Side-chain changes in a minibinder against a flavobacterial response regulator

The surface covered by the binder consisted of a short helix, a neighbouring strand and their adjoining loops, with exposed aromatic side chains among charged ones. It belonged to a response regulator transcription factor from Flavobacteriia. All structures and outcomes below were computational predictions, and none was tested experimentally.

Target sequence: MSTLRTIIVEDDPLAQRNIEHLCSKDDRIELIGSFGNSEDAVDFMTSNDVDLIFLDVELPGESGLDLLENSPALPQVIFATANKEYAFDAFQFEATDFLKKPINTGKFEASVTKAMKRASETKVMREKPNYIFVKSDGRLVKIMIADILFIENVGDYVKVVTNSGNFITYNTMRAVDEKLSTYDFYKVHRSFIVNLSKVVDIEDNSLVIDQKVIPISRSNRQGLMDRLNLL

Starting binder sequence: SRILRETKEQLKRLFKKVLYAGELTPEDEKRIVELLREFAKYVDESNDYTMYLFLDILMIFVGIRRYFRGGEIDEDKRDEIIEEVDAL

Predicted starting complex, target first:
Amino acid sequence: MSTLRTIIVEDDPLAQRNIEHLCSKDDRIELIGSFGNSEDAVDFMTSNDVDLIFLDVELPGESGLDLLENSPALPQVIFATANKEYAFDAFQFEATDFLKKPINTGKFEASVTKAMKRASETKVMREKPNYIFVKSDGRLVKIMIADILFIENVGDYVKVVTNSGNFITYNTMRAVDEKLSTYDFYKVHRSFIVNLSKVVDIEDNSLVIDQKVIPISRSNRQGLMDRLNLL
Amino acid sequence: SRILRETKEQLKRLFKKVLYAGELTPEDEKRIVELLREFAKYVDESNDYTMYLFLDILMIFVGIRRYFRGGEIDEDKRDEIIEEVDAL
Repeated sequence: MSTLRTIIVEDDPLAQRNIEHLCSKDDRIELIGSFGNSEDAVDFMTSNDVDLIFLDVELPGESGLDLLENSPALPQVIFATANKEYAFDAFQFEATDFLKKPINTGKFEASVTKAMKRASETKVMREKPNYIFVKSDGRLVKIMIADILFIENVGDYVKVVTNSGNFITYNTMRAVDEKLSTYDFYKVHRSFIVNLSKVVDIEDNSLVIDQKVIPISRSNRQGLMDRLNLL
Repeated sequence: SRILRETKEQLKRLFKKVLYAGELTPEDEKRIVELLREFAKYVDESNDYTMYLFLDILMIFVGIRRYFRGGEIDEDKRDEIIEEVDAL
């Protein structure tokens, strides 16, 4: 699923929390930062890719507009305003949308829909691939994420266990865990990373994938439970 | 108000004129801004309808400026903007 890496720039804590809440309920948004001033937002953007900004037009000292002028790669901007006069000051920037504060859910959702459409037209959307390449046996092998059952540590190697076979590659469990962090995988044990979509059942200290019993370390148990879609 | 409605209709006509003429001149831009300021005088910020109508008109103008910055005529995009204007 495509998402927009999003930040919020809003100096009023209540307004900031309102926008954060709206972002948290929208699967199309990956909220990666919230800032009370433009300087901190600009510093963040020099080190991080940002697709979308919710920007308070009414930041003190015109700092909101300075953010846009000083940004090396300008993301999409959705302005929030309570005041029609500030909208005049900001319209010359090619905003994706303007929202009236306080922002209601329906208007927020519509503005994100506009942002998603604009991103798809410019091909700036960040899609995660449904595959990975693994160096195995001297060649690169394409493995579909959906075919992976679990990853097992075997000495200096990791074994990628799939529906269609196993692939052994020189790599670390930490590097694999990081690579799969945006997918529905979880490291349940020092030696096992599991595809959560493939888990059949879970007990206190083990789980089952395709008839294989995989141990769950005590230190990873709570994190696993937090990831589950429990009824 | 009658003035709010009349100013909106003037803006709609000018937006369509610019889109069908295929260019946005500095004179057109100045006139649009003048009409927007006149429209804004009658916007009540506590009234979501008039405030969002104002913001929608601003967003159409932003879209028009972006359309002409691209430099090439794209009739599909032009017609899309015209639909937004007609919905005002």

In the starting model, the 88-residue binder laid its third helix across target Ala87, Phe91 and the stretch from Thr96 to Lys100. Its second helix rested on target Phe88, and the loop between these helices met target Asn83 and Lys84. Each candidate was made from the current lead, initially the starting design, and compared with it.

(1) Benchmarked against the current lead, the R65Y candidate ranked about equally for predicted binding. Arg65, in the binder's third helix, had only grazed target Phe91 and Gln92. The tyrosine settled against Phe91, and binder Arg66 gained a hydrogen bond to the backbone of target Glu94. Although aromatic rings often pair well, these additions brought no evident benefit, and the change was not kept.

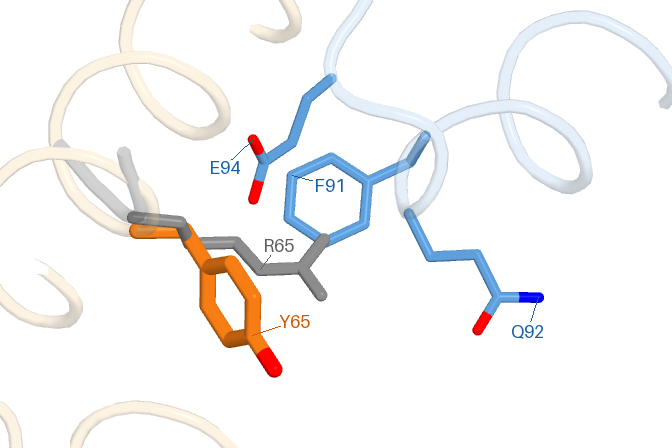
R65Y near target Phe91, Gln92 and Glu94, with the old side chain gray, the new one orange and target residues blue. Throughout, dashed lines are the polar contacts of just the one model drawn; the text goes by what most predictions agree on, which may be fewer bonds.

(2) Upon the paired changes D48G and M51I, the complex was predicted to form less readily. In the third helix, binder Asp48 had made a salt bridge with target Lys100, while Met51 lay against Lys84 and Lys100. The candidate could not be placed reliably on the target. Glycine removed the charge and isoleucine replaced a flexible chain with a branched one, so either could have been responsible. Both were discarded.

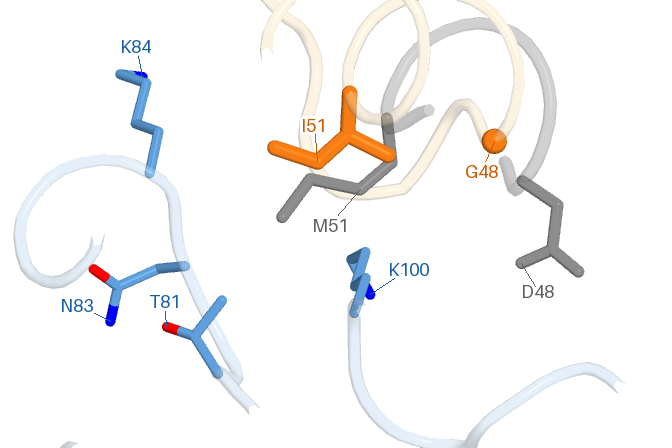
D48G and M51I with target Thr81, Asn83, Lys84 and Lys100.

(3) E45R gave a much worse binder in the prediction. Glu45, in the binder's loop, had rested against target Asn83 and Lys84 and hydrogen-bonded to the Lys84 backbone. With arginine, no dependable arrangement of the complex emerged. A carboxylate can accept a hydrogen bond from a backbone NH, which an arginine side chain cannot, and this plausibly explained the loss. Glu45 was retained.

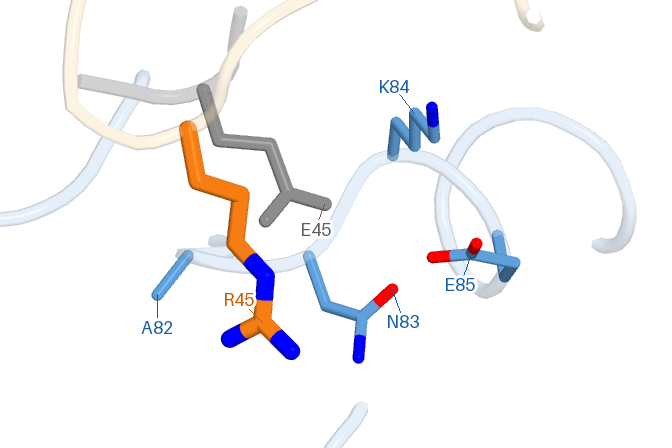
E45R with target Ala82, Asn83, Lys84 and Glu85.

(4) According to the prediction, the candidate combining V43A and Y52K bound far worse than the current lead. Binder Val43, in the loop, had contacted target Lys84 and hydrogen-bonded to it through its own backbone. Tyr52, in the third helix, had lain against target Lys100 and Lys107 and bonded to the Lys100 backbone. The candidate's position on the target was uncertain. A lysine among lysines might have been repelled, and alanine offered less surface, but the effects could not be separated. Neither change was kept.

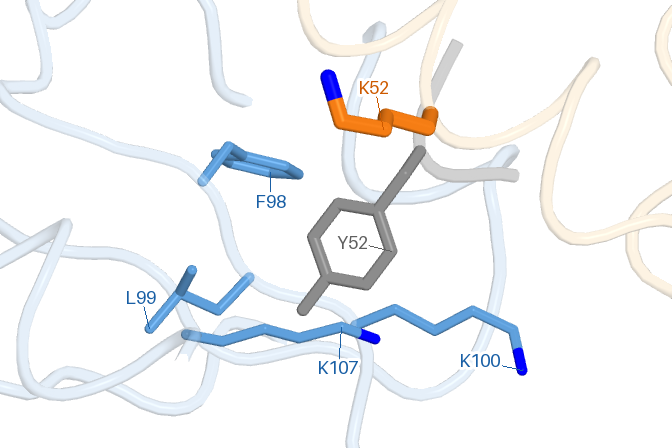
Y52K with target Phe98, Leu99, Lys100 and Lys107.

(5) In modelled binding, the A40E candidate was essentially unchanged. Ala40, in the binder's second helix, had touched target Phe88 and made a backbone hydrogen bond to Lys84. Glutamate preserved both and added packing against Lys84, while binder Leu55 reached target Lys100. However, the new carboxylate sat near target Glu85, and repulsion may have cancelled the benefit of a longer side chain. The lead stood.

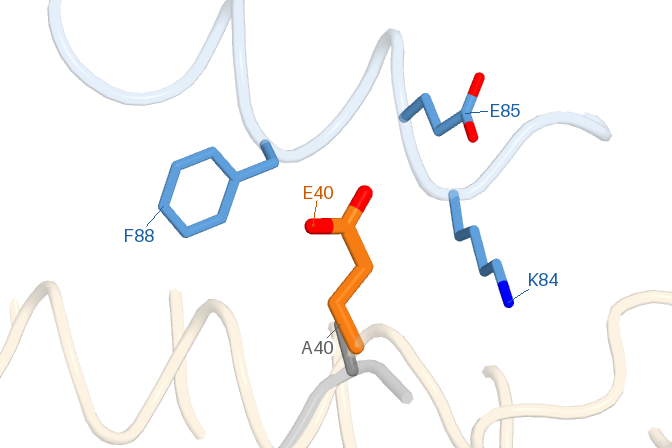
A40E with target Lys84, Glu85 and Phe88.

(6) The predicted effect of K41Y on binding, judged against the current lead, was roughly neutral. Binder Lys41, in the second helix, had been at the margin of target Lys84, and Tyr41 formed a hydrogen bond to that residue. The bond came from the binder's backbone, so the ring itself appeared to contribute little. The change was not adopted.

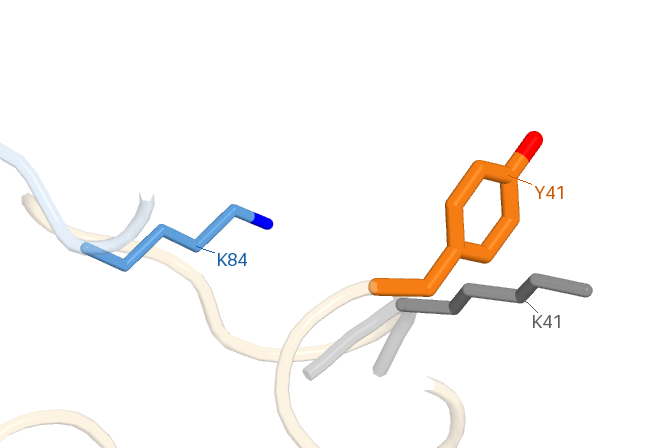
K41Y beside target Lys84.

(7) Set against the current lead, the A40M candidate ranked higher for predicted binding. Methionine kept alanine's backbone bond to target Lys84 and its contact with Phe88, and also lay against Lys84 and Glu85. Binder Leu55 again reached target Lys100, as it had without benefit in candidate 5. The likelier explanation was therefore that methionine covered more surface without bringing a negative charge up to Glu85. This candidate became the current lead.

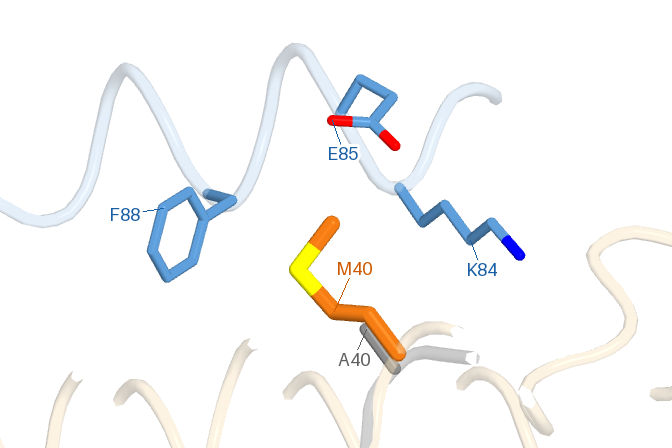
A40M with target Lys84, Glu85 and Phe88.

(8) With L55F, the modelled complex formed more readily. Leu55, in the binder's third helix, had contacted target Phe98 and Lys100, and phenylalanine extended this to Thr81, Ala87 and Leu99. Binder Leu58 also gained contact with target Phe98, and Met59 with Ala95, although a salt bridge between binder Glu80 and target Lys117 was lost. The larger ring seemed to fill the largely nonpolar space between the target's helix and strands more completely. L55F was carried forward alongside A40M.

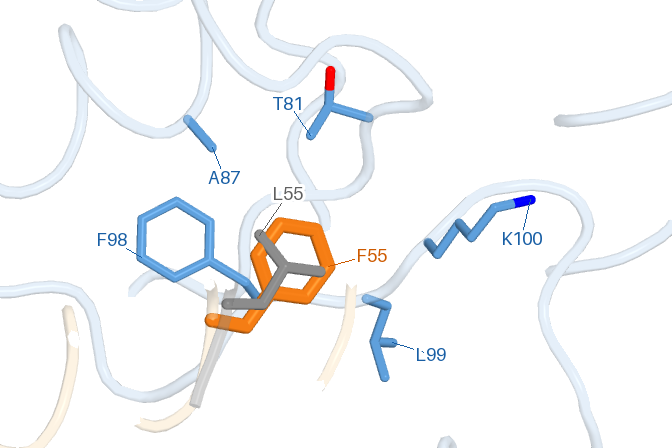
L55F with target Thr81, Ala87, Phe98, Leu99 and Lys100.

(9) E45W yielded a far poorer predicted binder. Tryptophan in the binder's loop lay against target Ala82, Asn83 and Lys100, but lost both glutamate's packing on Lys84 and its hydrogen bond to that residue's backbone. Like arginine, it offered no comparable acceptor, and added bulk apparently could not compensate. The change was rejected.

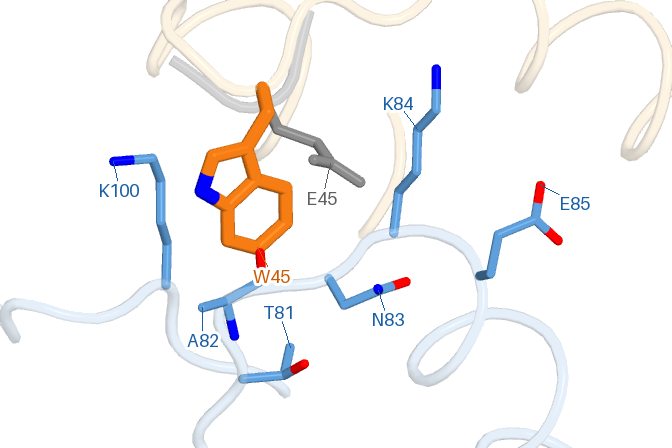
E45W with target Thr81, Ala82, Asn83, Lys84, Glu85 and Lys100.

(10) The candidate carrying E45K and R69W was predicted to bind much worse than the current lead. Binder Lys45 only brushed target Ala82 and Lys100, giving up glutamate's hold on Asn83 and Lys84. In the third helix, Trp69 contacted target Lys142 in place of arginine's salt bridge with Glu94. The earlier results at position 45 suggested that losing glutamate could have sufficed, but the effect of R69W alone remained unknown. Both were dropped.

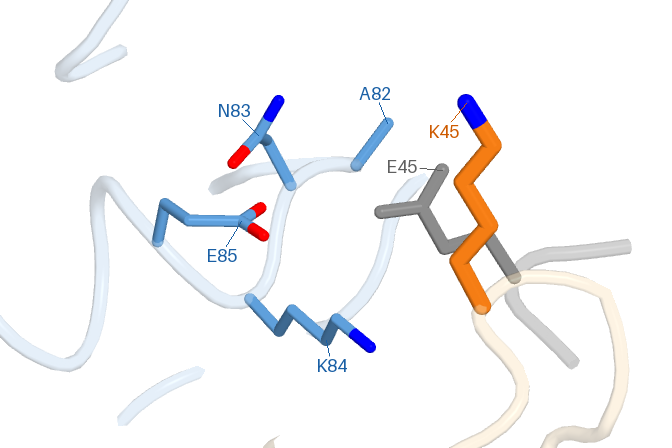
E45K with target Ala82, Asn83, Lys84 and Glu85.

(11) As for computed binding, the M40I candidate was about level with the current lead. Isoleucine reproduced methionine's contacts with target Lys84, Glu85 and Phe88, including the backbone hydrogen bond, and binder Arg66 gained a salt bridge with target Glu94. The site thus appeared to accept nonpolar side chains of similar size but different shape. Met40 stayed.

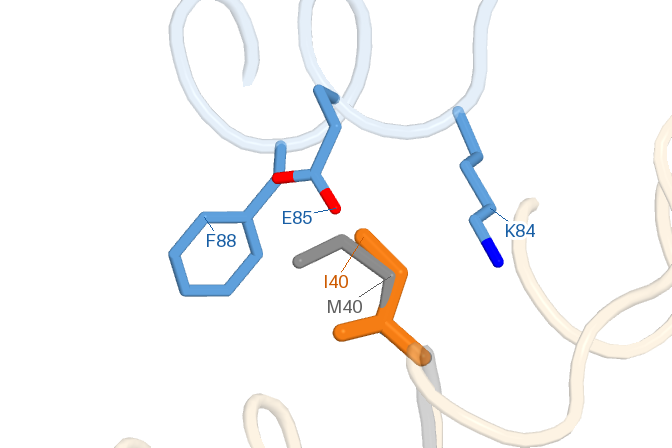
M40I with target Lys84, Glu85 and Phe88.

(12) The effect of D48E on predicted binding was close to neutral. The longer acid still lay against target Lys100 but no longer formed aspartate's salt bridge, while the bridge between binder Glu80 and target Lys117 reappeared. Either one offset the other, or the bridge to Lys100 mattered little while packing and charge were preserved. Asp48 was retained.

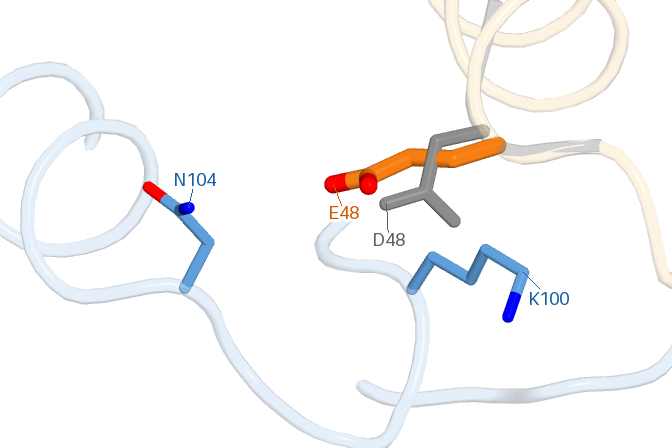
D48E with target Lys100 and Asn104.

(13) Compared with the current lead, the F61H candidate ranked about the same for modelled binding. Histidine, in the binder's third helix, rested on target Phe91 as phenylalanine had, and binder Arg65 also came to lie against that ring. A smaller, more polar side chain was evidently tolerated, suggesting that this contact did not depend on phenylalanine. The lead was unaltered.

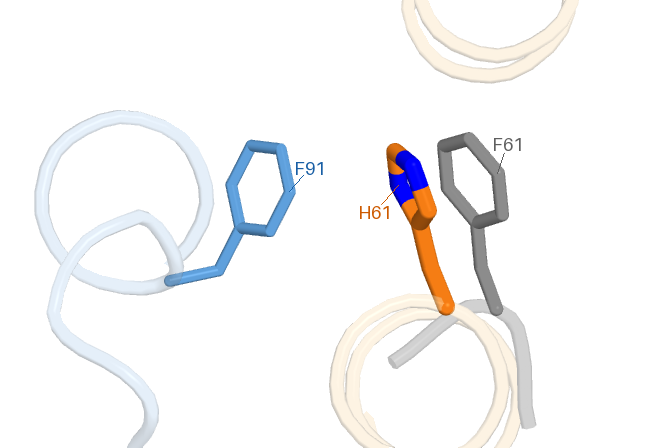
F61H beside target Phe91.

(14) Following M40P, the complex was expected to form less readily. Proline kept the backbone bond and packing with target Lys84 but lost methionine's contacts with Glu85 and Phe88. Binder Phe54 also parted from target Lys84, Leu58 from Phe88, and Met59 from Ala95. Proline lacks the backbone NH used in helical hydrogen bonding, so it may have disturbed the second helix and shifted the binder's seating. It was not kept.

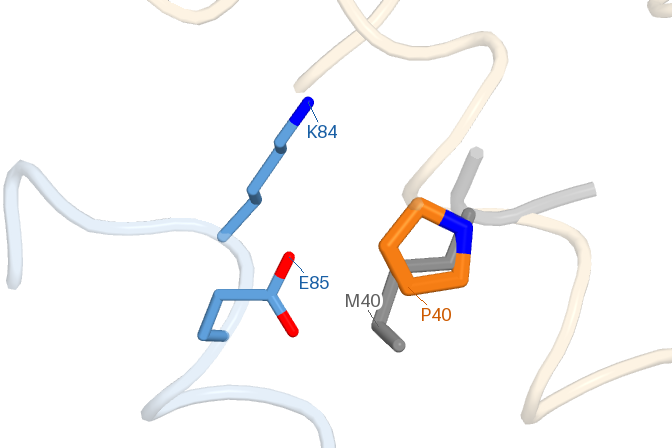
M40P with target Lys84 and Glu85, the old binder being laid onto the new pose.

(15) R65N produced no appreciable change in predicted binding. Binder Arg65 had lain at the fringe of target Phe91 and Gln92, and the shorter asparagine made no consistent contact with the target. Binder Leu58 also lost contact with target Phe98. Together with the tyrosine result, this suggested that position 65 contributed little, and arginine remained.

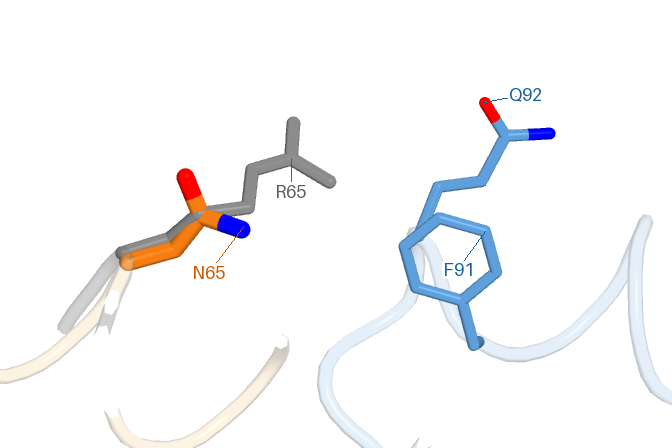
R65N with target Phe91 and Gln92.

(16) According to the model, the E80H candidate bound much as the current lead did. Neither glutamate nor histidine at this position in the binder's fourth helix engaged the target consistently. The salt bridge to target Lys117 had come and gone among earlier candidates and was absent from the lead, so there was probably little to lose. The change was set aside.

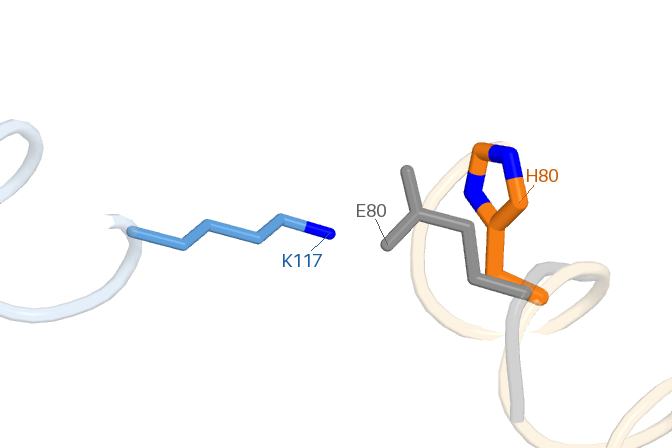
E80H with target Lys117.

(17) In terms of predicted binding, the candidate combining F61L and V62I was improved. Both positions lay in the binder's third helix. Leu61 contacted target Phe91, and Ile62 contacted Phe91 and Glu94, just as their predecessors had, while binder Met59 lost contact with target Ala95. The contacts did not explain the gain. A closer aliphatic fit around Phe91 was possible, but neither change was tried alone. Both were carried forward.

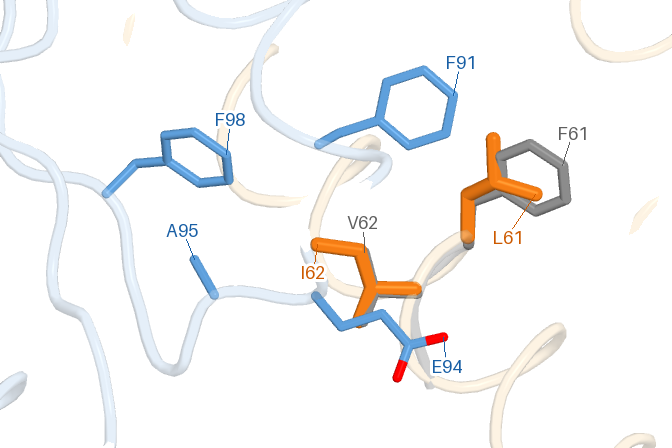
F61L and V62I with target Phe91, Glu94, Ala95 and Phe98.

The best design overall combined A40M, L55F, F61L and V62I. It ranked far above the starting design for predicted binding, and its interface was modelled with confidence.

Final binder sequence: SRILRETKEQLKRLFKKVLYAGELTPEDEKRIVELLREFMKYVDESNDYTMYLFFDILMILIGIRRYFRGGEIDEDKRDEIIEEVDAL

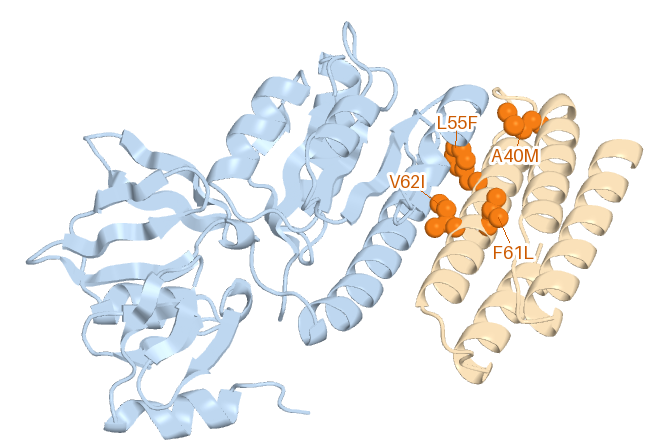
The final complex, with the target pale blue, the binder pale orange and side chains that differ from the start shown as orange spheres.

Overall, the predictions favored fuller nonpolar coverage of this surface with its polar contacts preserved. Binder position 40 was best served by methionine or isoleucine against target Lys84, Glu85 and Phe88, and position 55 by phenylalanine between target Ala87 and the Phe98 strand. Leu61 and Ile62 were favored as a pair over target Phe91. Binder Leu36, Phe54, Leu58 and Met59 completed the nonpolar face but were never varied.

Among polar contacts, the clearest predicted preference was for glutamate at binder position 45, bonded to the backbone of target Lys84. The results also supported keeping Val43, Met51, Tyr52 and an acid at 48 around the target's lysines, and Arg69 opposite target Glu94, although these were lost only in paired changes. The substitutions tried at binder positions 41, 65 and 80 made little difference. The predictions argued against basic or bulky aromatic replacements for Glu45 and against proline at 40, and gave no reason to place an acid next to target Glu85.